The target is an excisionase family DNA binding protein from Verrucomicrobiaceae.

Target sequence: MPPIRNIEPQNTMEHTEDRLISLAQAGERLSLSKRAIYRLIAKGDLPRPVKVGGATRLYASDITHYLVNLKSARK

Starting nanobody, numbered sequentially along its chain: QVQLQESGGGLVQAGGSLRLSCAASGSDFSTWSMGWYRQAPGKLRELVAAIGSEGGTMYADSVKGRFTISRDNAKNTVYLQMNSLKAEDTAVYYCNAWVRERGRLEPYWGQGTQVTVSS

Predicted structure:
Amino acid sequence: MPPIRNIEPQNTMEHTEDRLISLAQAGERLSLSKRAIYRLIAKGDLPRPVKVGGATRLYASDITHYLVNLKSARK
Amino acid sequence: QVQLQESGGGLVQAGGSLRLSCAASGSDFSTWSMGWYRQAPGKLRELVAAIGSEGGTMYADSVKGRFTISRDNAKNTVYLQMNSLKAEDTAVYYCNAWVRERGRLEPYWGQGTQVTVSS
């Protein structure tokens, strides 16, 4: 494992967050439409998205959190 | 303010065990969902385990049967028991919490604790 001799531009080593995904990708993960994803954001059940170059994005960990909450509510 | 403090990381031989703790400050701990993520150099942060406010759990496939997440709401603490450790478990482990503030879920992360598994 080449440690720090070159700082590789994979640039995930400093991040406390995982990768960014589109709202369509979020919908695919949850089997929901993009409109349903916007509704979840508006309700506060997903975090506020970020804008990257005008595109709306969520972090993949936002989706994981949503899934774990759904699973936790089941008995 | 929500603050998360990990402890319990260190150097351990393959096959060994460690127990990570994440102490949380904040008033509504029992309502939070909590998790452990890890990040090895050059890799994306990945889920290890998560636990909901009512005790439901999720595990990454790579750790099922070896790691156990638990919480103690009286102590505002979440734990990760790691058994049968392998070299590929070497990473910085981050505790996180998902807290509802002003009607919105907000993520919080600890600073991380290093786990190093030697052969």

All structures here were computed, and every statement about binding rests on a predicted interface rather than a measurement.

The first variant carried L105M in CDR3. The starting design could not be placed reliably on the target, so the contacts of L105 were unknown. The substitution rendered the binder stickier in the prediction, and this variant became the parent sequence. M105 formed a hydrogen bond between its backbone and that of target G44, and rested against target D45. That bond does not require methionine, so the flexible side chain may simply have helped the loop settle.

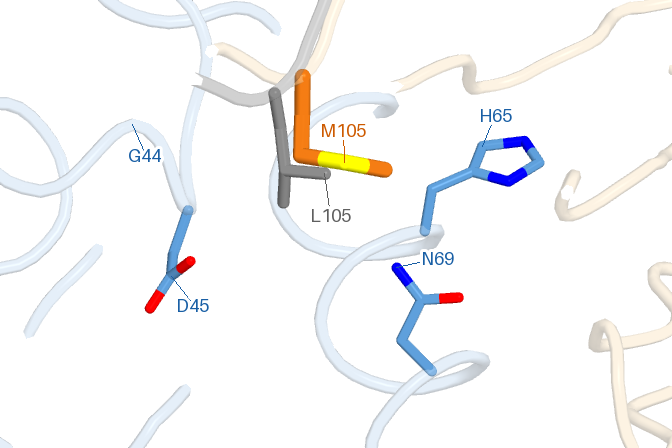
L105M near target G44, D45, H65 and N69, with the old side chain gray, the new one orange and target residues blue. Here and below, any dashes link polar atoms that lie close in one sampled model; the discussion ignores those that don't recur across predictions.

G55A added a methyl group in CDR2, where the glycine only grazed target S72. Predicted affinity stood level with that of the parent sequence, which was kept. Alanine made no closer contact, and binder E54 lost a backbone hydrogen bond to target S72 at no evident cost.

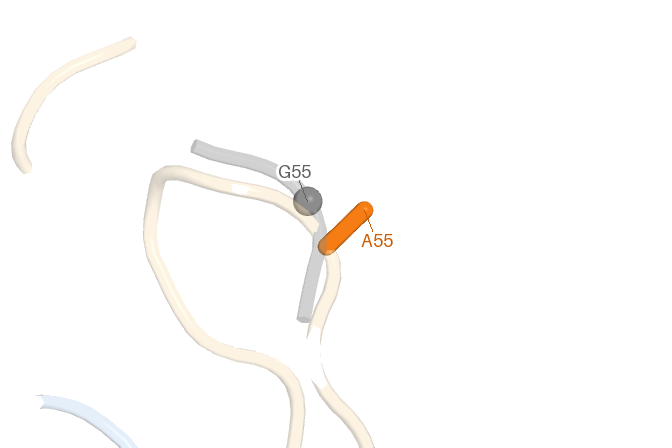
G55A, with no target residue near enough to be drawn.

I51L changed a CDR2 residue in marginal contact with target V68. Per the model, it probably left recognition of the target intact, and it was not adopted. Leucine stayed just as peripheral, which may explain the indifference, and the bond from binder E54 to target S72 again disappeared.

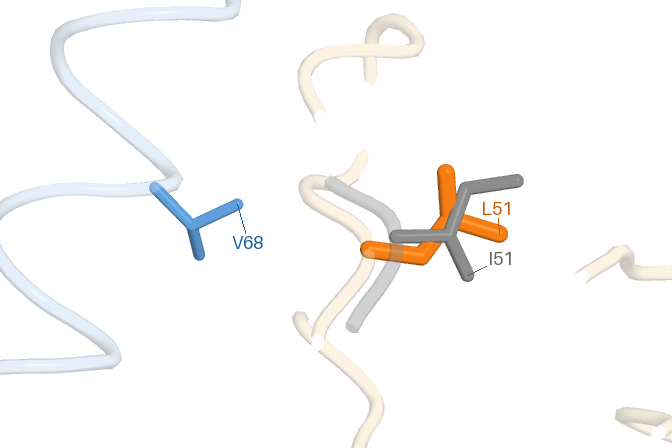
I51L beside target V68.

G55Y/M58L/W98Y altered CDR2 and CDR3 together. G55 had skimmed target S72, M58 had lain against target L67 and V68, and W98 against target L46, P47, D62 and H65. In silico, affinity improved greatly, and this variant became the parent sequence.

Y55 remained marginal, while L58 added contact with target K71. Y98 packed against target P47, S61, D62 and H65, and hydrogen-bonded to S61 and D62, including the backbone of D62. Elsewhere, binder R45 paired its backbone with that of target E17, and binder N96 stopped packing against target H65. Tyrosine offers both a ring and a hydroxyl, which plausibly suited this partly polar patch, but no variant isolated its contribution.

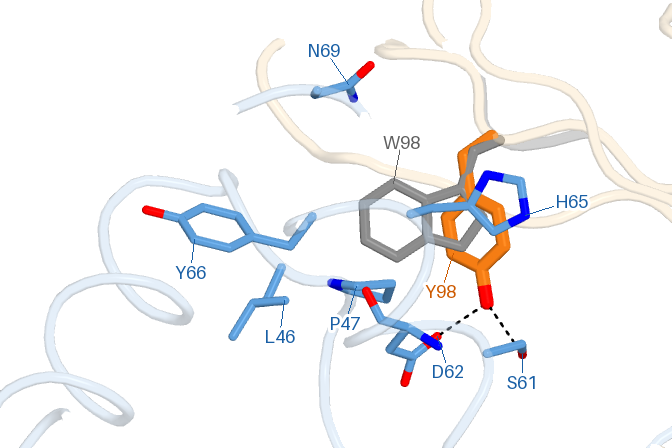
W98Y among target L46, P47, S61, D62 and H65.

A50R put a long, charged side chain where a CDR2 alanine had touched target V68. It left the binder no more or less sticky in the prediction and was set aside. R50 spread across target T64, H65 and V68, and binder E46 gained a hydrogen bond to target T16, but binder S33 lost its hold on target H65. The gains and losses may have cancelled.

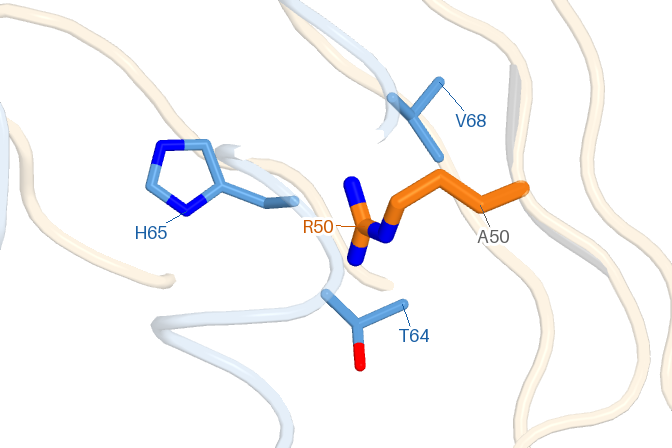
A50R near target T64, H65 and V68, with the old binder laid onto the new pose.

G35A/L58I/R100L touched all three CDRs. G35 had been at the edge of target H65, and L58 had packed against target L67, V68 and K71. R100 had made a salt bridge with target D45 and a hydrogen bond to the backbone of target G44. Computed affinity stood level with that of the parent sequence, which stayed in place.

A35 and I58 reproduced the old contacts, whereas L100 merely brushed target G44. Binder R45 gained a salt bridge with target D18, so the bridge lost at position 100 was either dispensable or compensated.

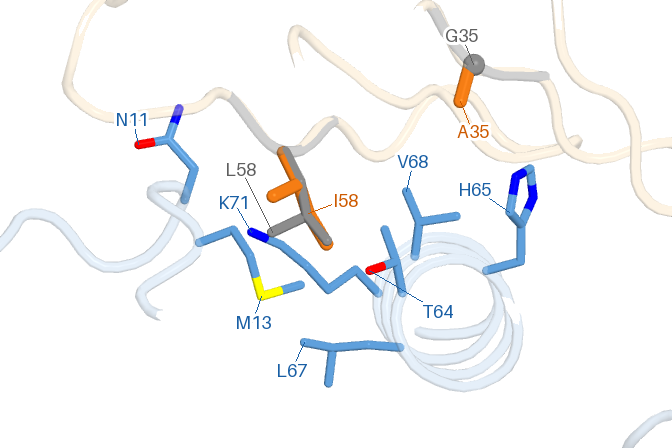
L58I and G35A near target H65, L67, V68 and K71, with the old binder laid onto the new pose.

T57F changed a CDR2 residue whose backbone hydrogen-bonded to target K71. According to the model, recognition was probably unaffected, and threonine was retained. F57 kept the bond and added nothing, as one might expect where the main chain makes the contact.

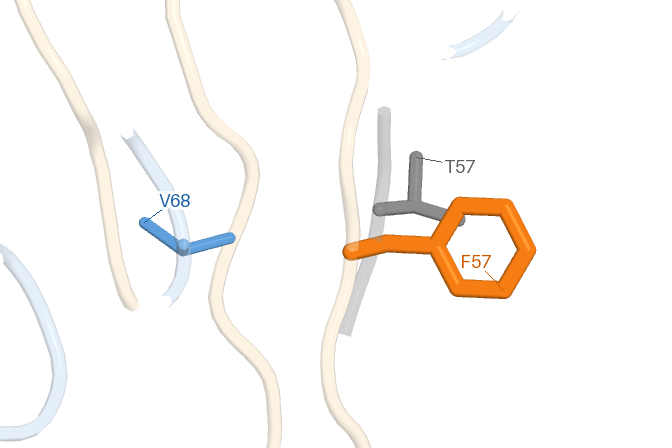
T57F near target V68.

G56P replaced a CDR2 glycine that had made a backbone hydrogen bond to target S72. In silico, affinity rose above that of the parent sequence, and the substitution was carried forward. P56 gave up the bond and packed against target K71 and S72. In the framework, binder Y37 reached target D18, R45 moved its backbone pairing from target E17 to D18, and E46 bonded to target T16, while binder S33 and A50 lost some packing. Proline restricts the backbone and presents a nonpolar ring, so it may have both steadied the loop and fitted the target helix.

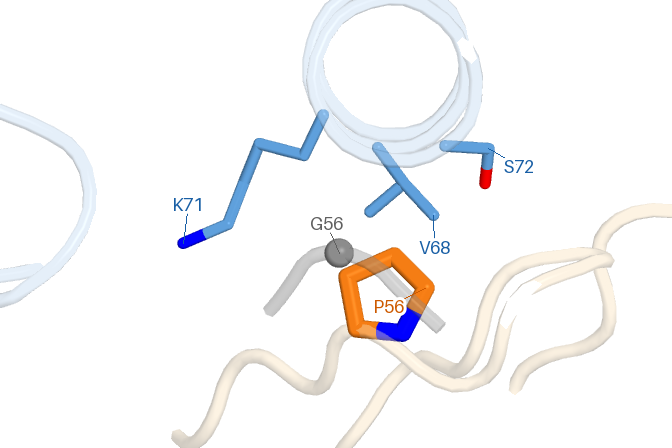
G56P beside target V68, K71 and S72.

E54N/P56N/L58A changed three CDR2 residues. In the updated parent sequence, E54 lay against target S72, P56 against target K71 and S72, and L58 against target M13 and V68. The combination made the binder less sticky in the prediction and was dropped.

Both asparagines kept their predecessors' partners, but A58 had no lasting contact, and binder Y37 and E46 lost their links to target D18 and T16. Reduced hydrophobic packing at position 58 or a looser loop without proline could be responsible; the two could not be separated.

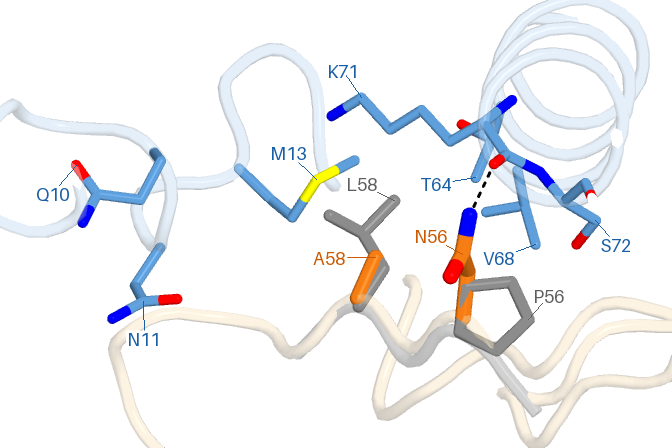
P56N and L58A near target M13, V68, K71 and S72.

G52S introduced a small polar side chain at a CDR2 glycine that lightly touched target V68 and S72. Predicted affinity fell below that of the parent sequence, so glycine stayed. S52 hydrogen-bonded to target S72, but binder S53 lost its backbone bond to that residue, and binder L47 came away from target M13 and T64. Despite new contacts from binder S33 and T57, the added side chain seems to have shifted the binder into a poorer fit.

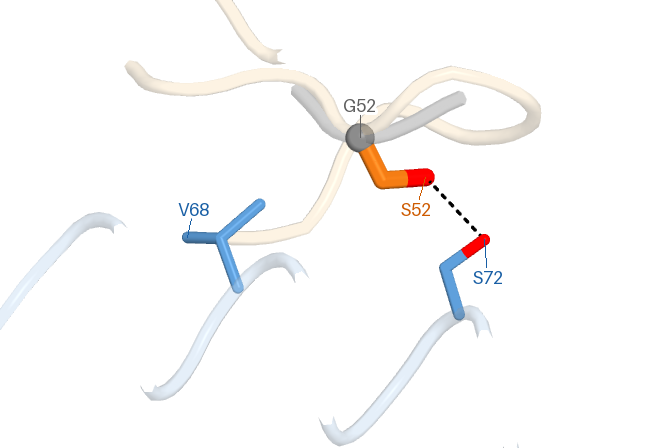
G52S beside target V68 and S72.

E106V removed a negative charge in CDR3 that had only fleeting contact with target R48. Per the model, it probably preserved recognition, and the parent sequence was unchanged. V106 found no stable partner, and binder L47 and L58 lost contact with target M13. Any attraction between the glutamate and target R48 apparently counted for little.

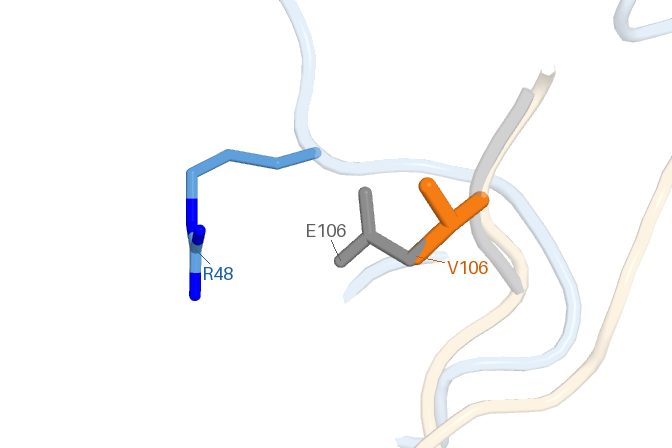
E106V near target R48.

E106S placed a small polar residue at the same position on the fringe of target R48. In silico, affinity was on par with the parent sequence, and glutamate remained. Serine also made no persistent contact. With acidic, nonpolar and polar residues faring alike, this position probably lay outside the working interface.

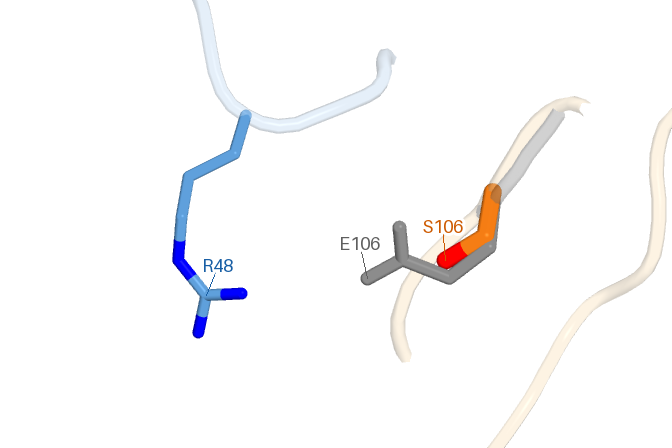
E106S near target R48.

S33Q/I51Y/S53T enlarged one CDR1 and two CDR2 side chains. S33 had hydrogen-bonded to target H65, I51 had grazed target V68, and S53 had bonded through its backbone to target S72. The modelled binder became less sticky, and the variant was discarded.

Q33 bonded to target N69 instead, Y51 stayed marginal, and T53 lost the backbone bond. Framework contacts with target M13, T16 and D18 also dropped away. The extra bulk may have displaced the binder, though no single substitution could be blamed.

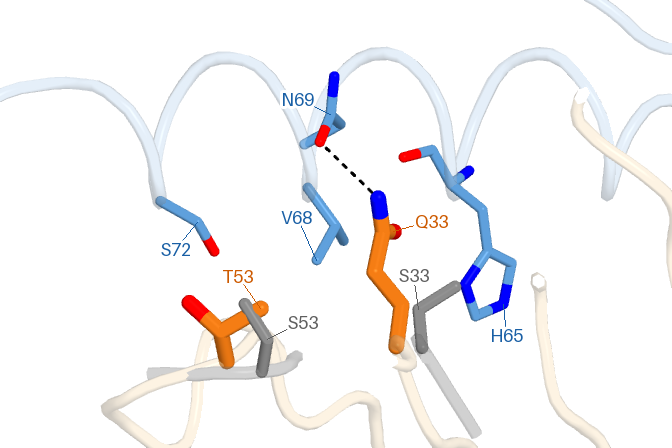
S33Q and S53T near target H65, V68, N69 and S72.

R104K kept a positive charge in CDR3. R104 had hydrogen-bonded to the backbone of target I41 and packed against target G44 and R48, close to the like charge of R48. Expected affinity stood level with that of the parent sequence, and arginine was kept. K104 retained only a slight touch on target G44. Relief of charge repulsion may have offset the lost contacts, or they may have mattered little.

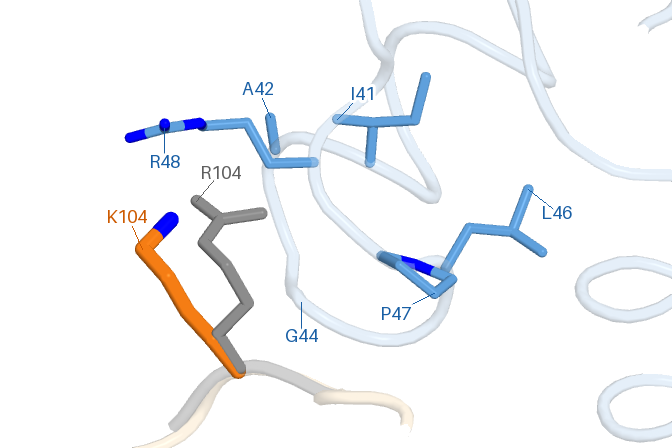
R104K near target I41, G44 and R48.

G35T placed a branched side chain at the CDR1 glycine bordering target H65. Per the model, it probably impaired recognition, and it was not retained. T35 made no consistent contact itself, but binder S33 and Y37 both lost their hydrogen bonds to target H65, with S33 turning to target N69. Since alanine had been tolerated in an earlier combination, threonine was perhaps just large enough to disturb its neighbors.

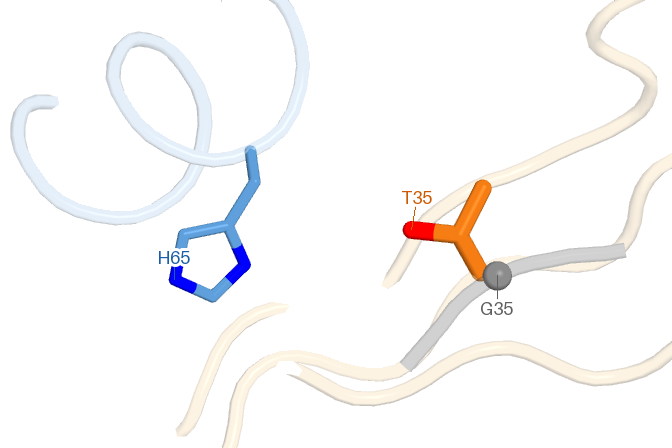
G35T near target H65.

G52H put an aromatic ring at the glycine lying just off target V68 and S72. In silico, affinity declined sharply, and the parent sequence was retained. H52 packed against target N69 and S72 and hydrogen-bonded to S72. As with serine, binder S53 lost its backbone bond and binder L47 left target M13; binder E54 also lost target S72. The larger residue fared worse, suggesting that this position had little room for a side chain.

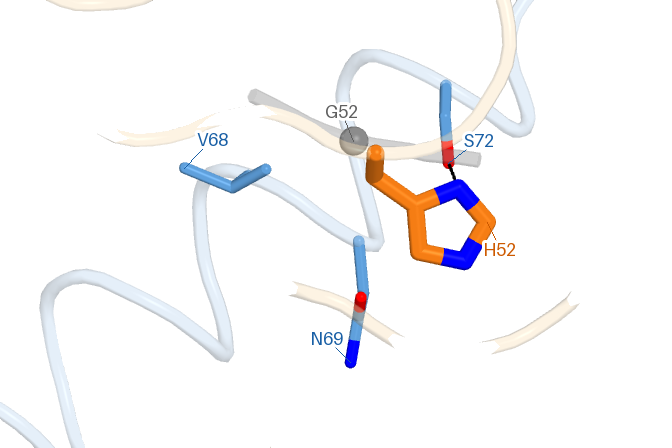
G52H beside target V68, N69 and S72.

The best design overall was the variant that introduced G56P, carrying G55Y/G56P/M58L/W98Y/L105M relative to the start. It had a confidently modelled interface and was predicted to bind far better than the starting nanobody.

Final sequence: QVQLQESGGGLVQAGGSLRLSCAASGSDFSTWSMGWYRQAPGKLRELVAAIGSEYPTLYADSVKGRFTISRDNAKNTVYLQMNSLKAEDTAVYYCNAYVRERGRMEPYWGQGTQVTVSS

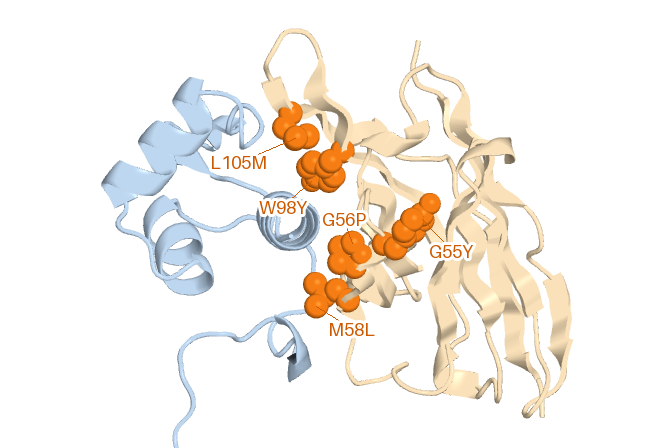
The final complex, with the target pale blue, the binder pale orange and the side chains that differ from the start shown as orange spheres.

The predictions favored a binder that follows the target helix from S61 to S72 while holding the loops nearby. At the center, they favored tyrosine at binder position 98, packing against target P47 and bonding to target S61 and D62, with binder S33, Y37 and N96 offering hydrogen bonds to target H65. Along the helix, they favored proline at binder position 56 against target K71 and S72, and a branched hydrophobic residue at 58 against target V68. The evidence for positions 58 and 98 came only from combined substitutions.

On the flanks, the favored design placed binder M105 against target G44, L46 and P47, while framework residues 44 to 47 lay along target M13 and T16 to R19, partly through backbone pairing. Binder positions 50, 55, 57, 100, 104 and 106 tolerated the replacements tried.

The predictions argued for keeping glycine at binder position 52 and glycine or perhaps alanine at 35. They also disfavored enlarging 33, 51 and 53 together, and the combination that removed P56 and L58. Above all, they argued against buying a new contact with bulk that disturbs the existing fit around target H65 and S72.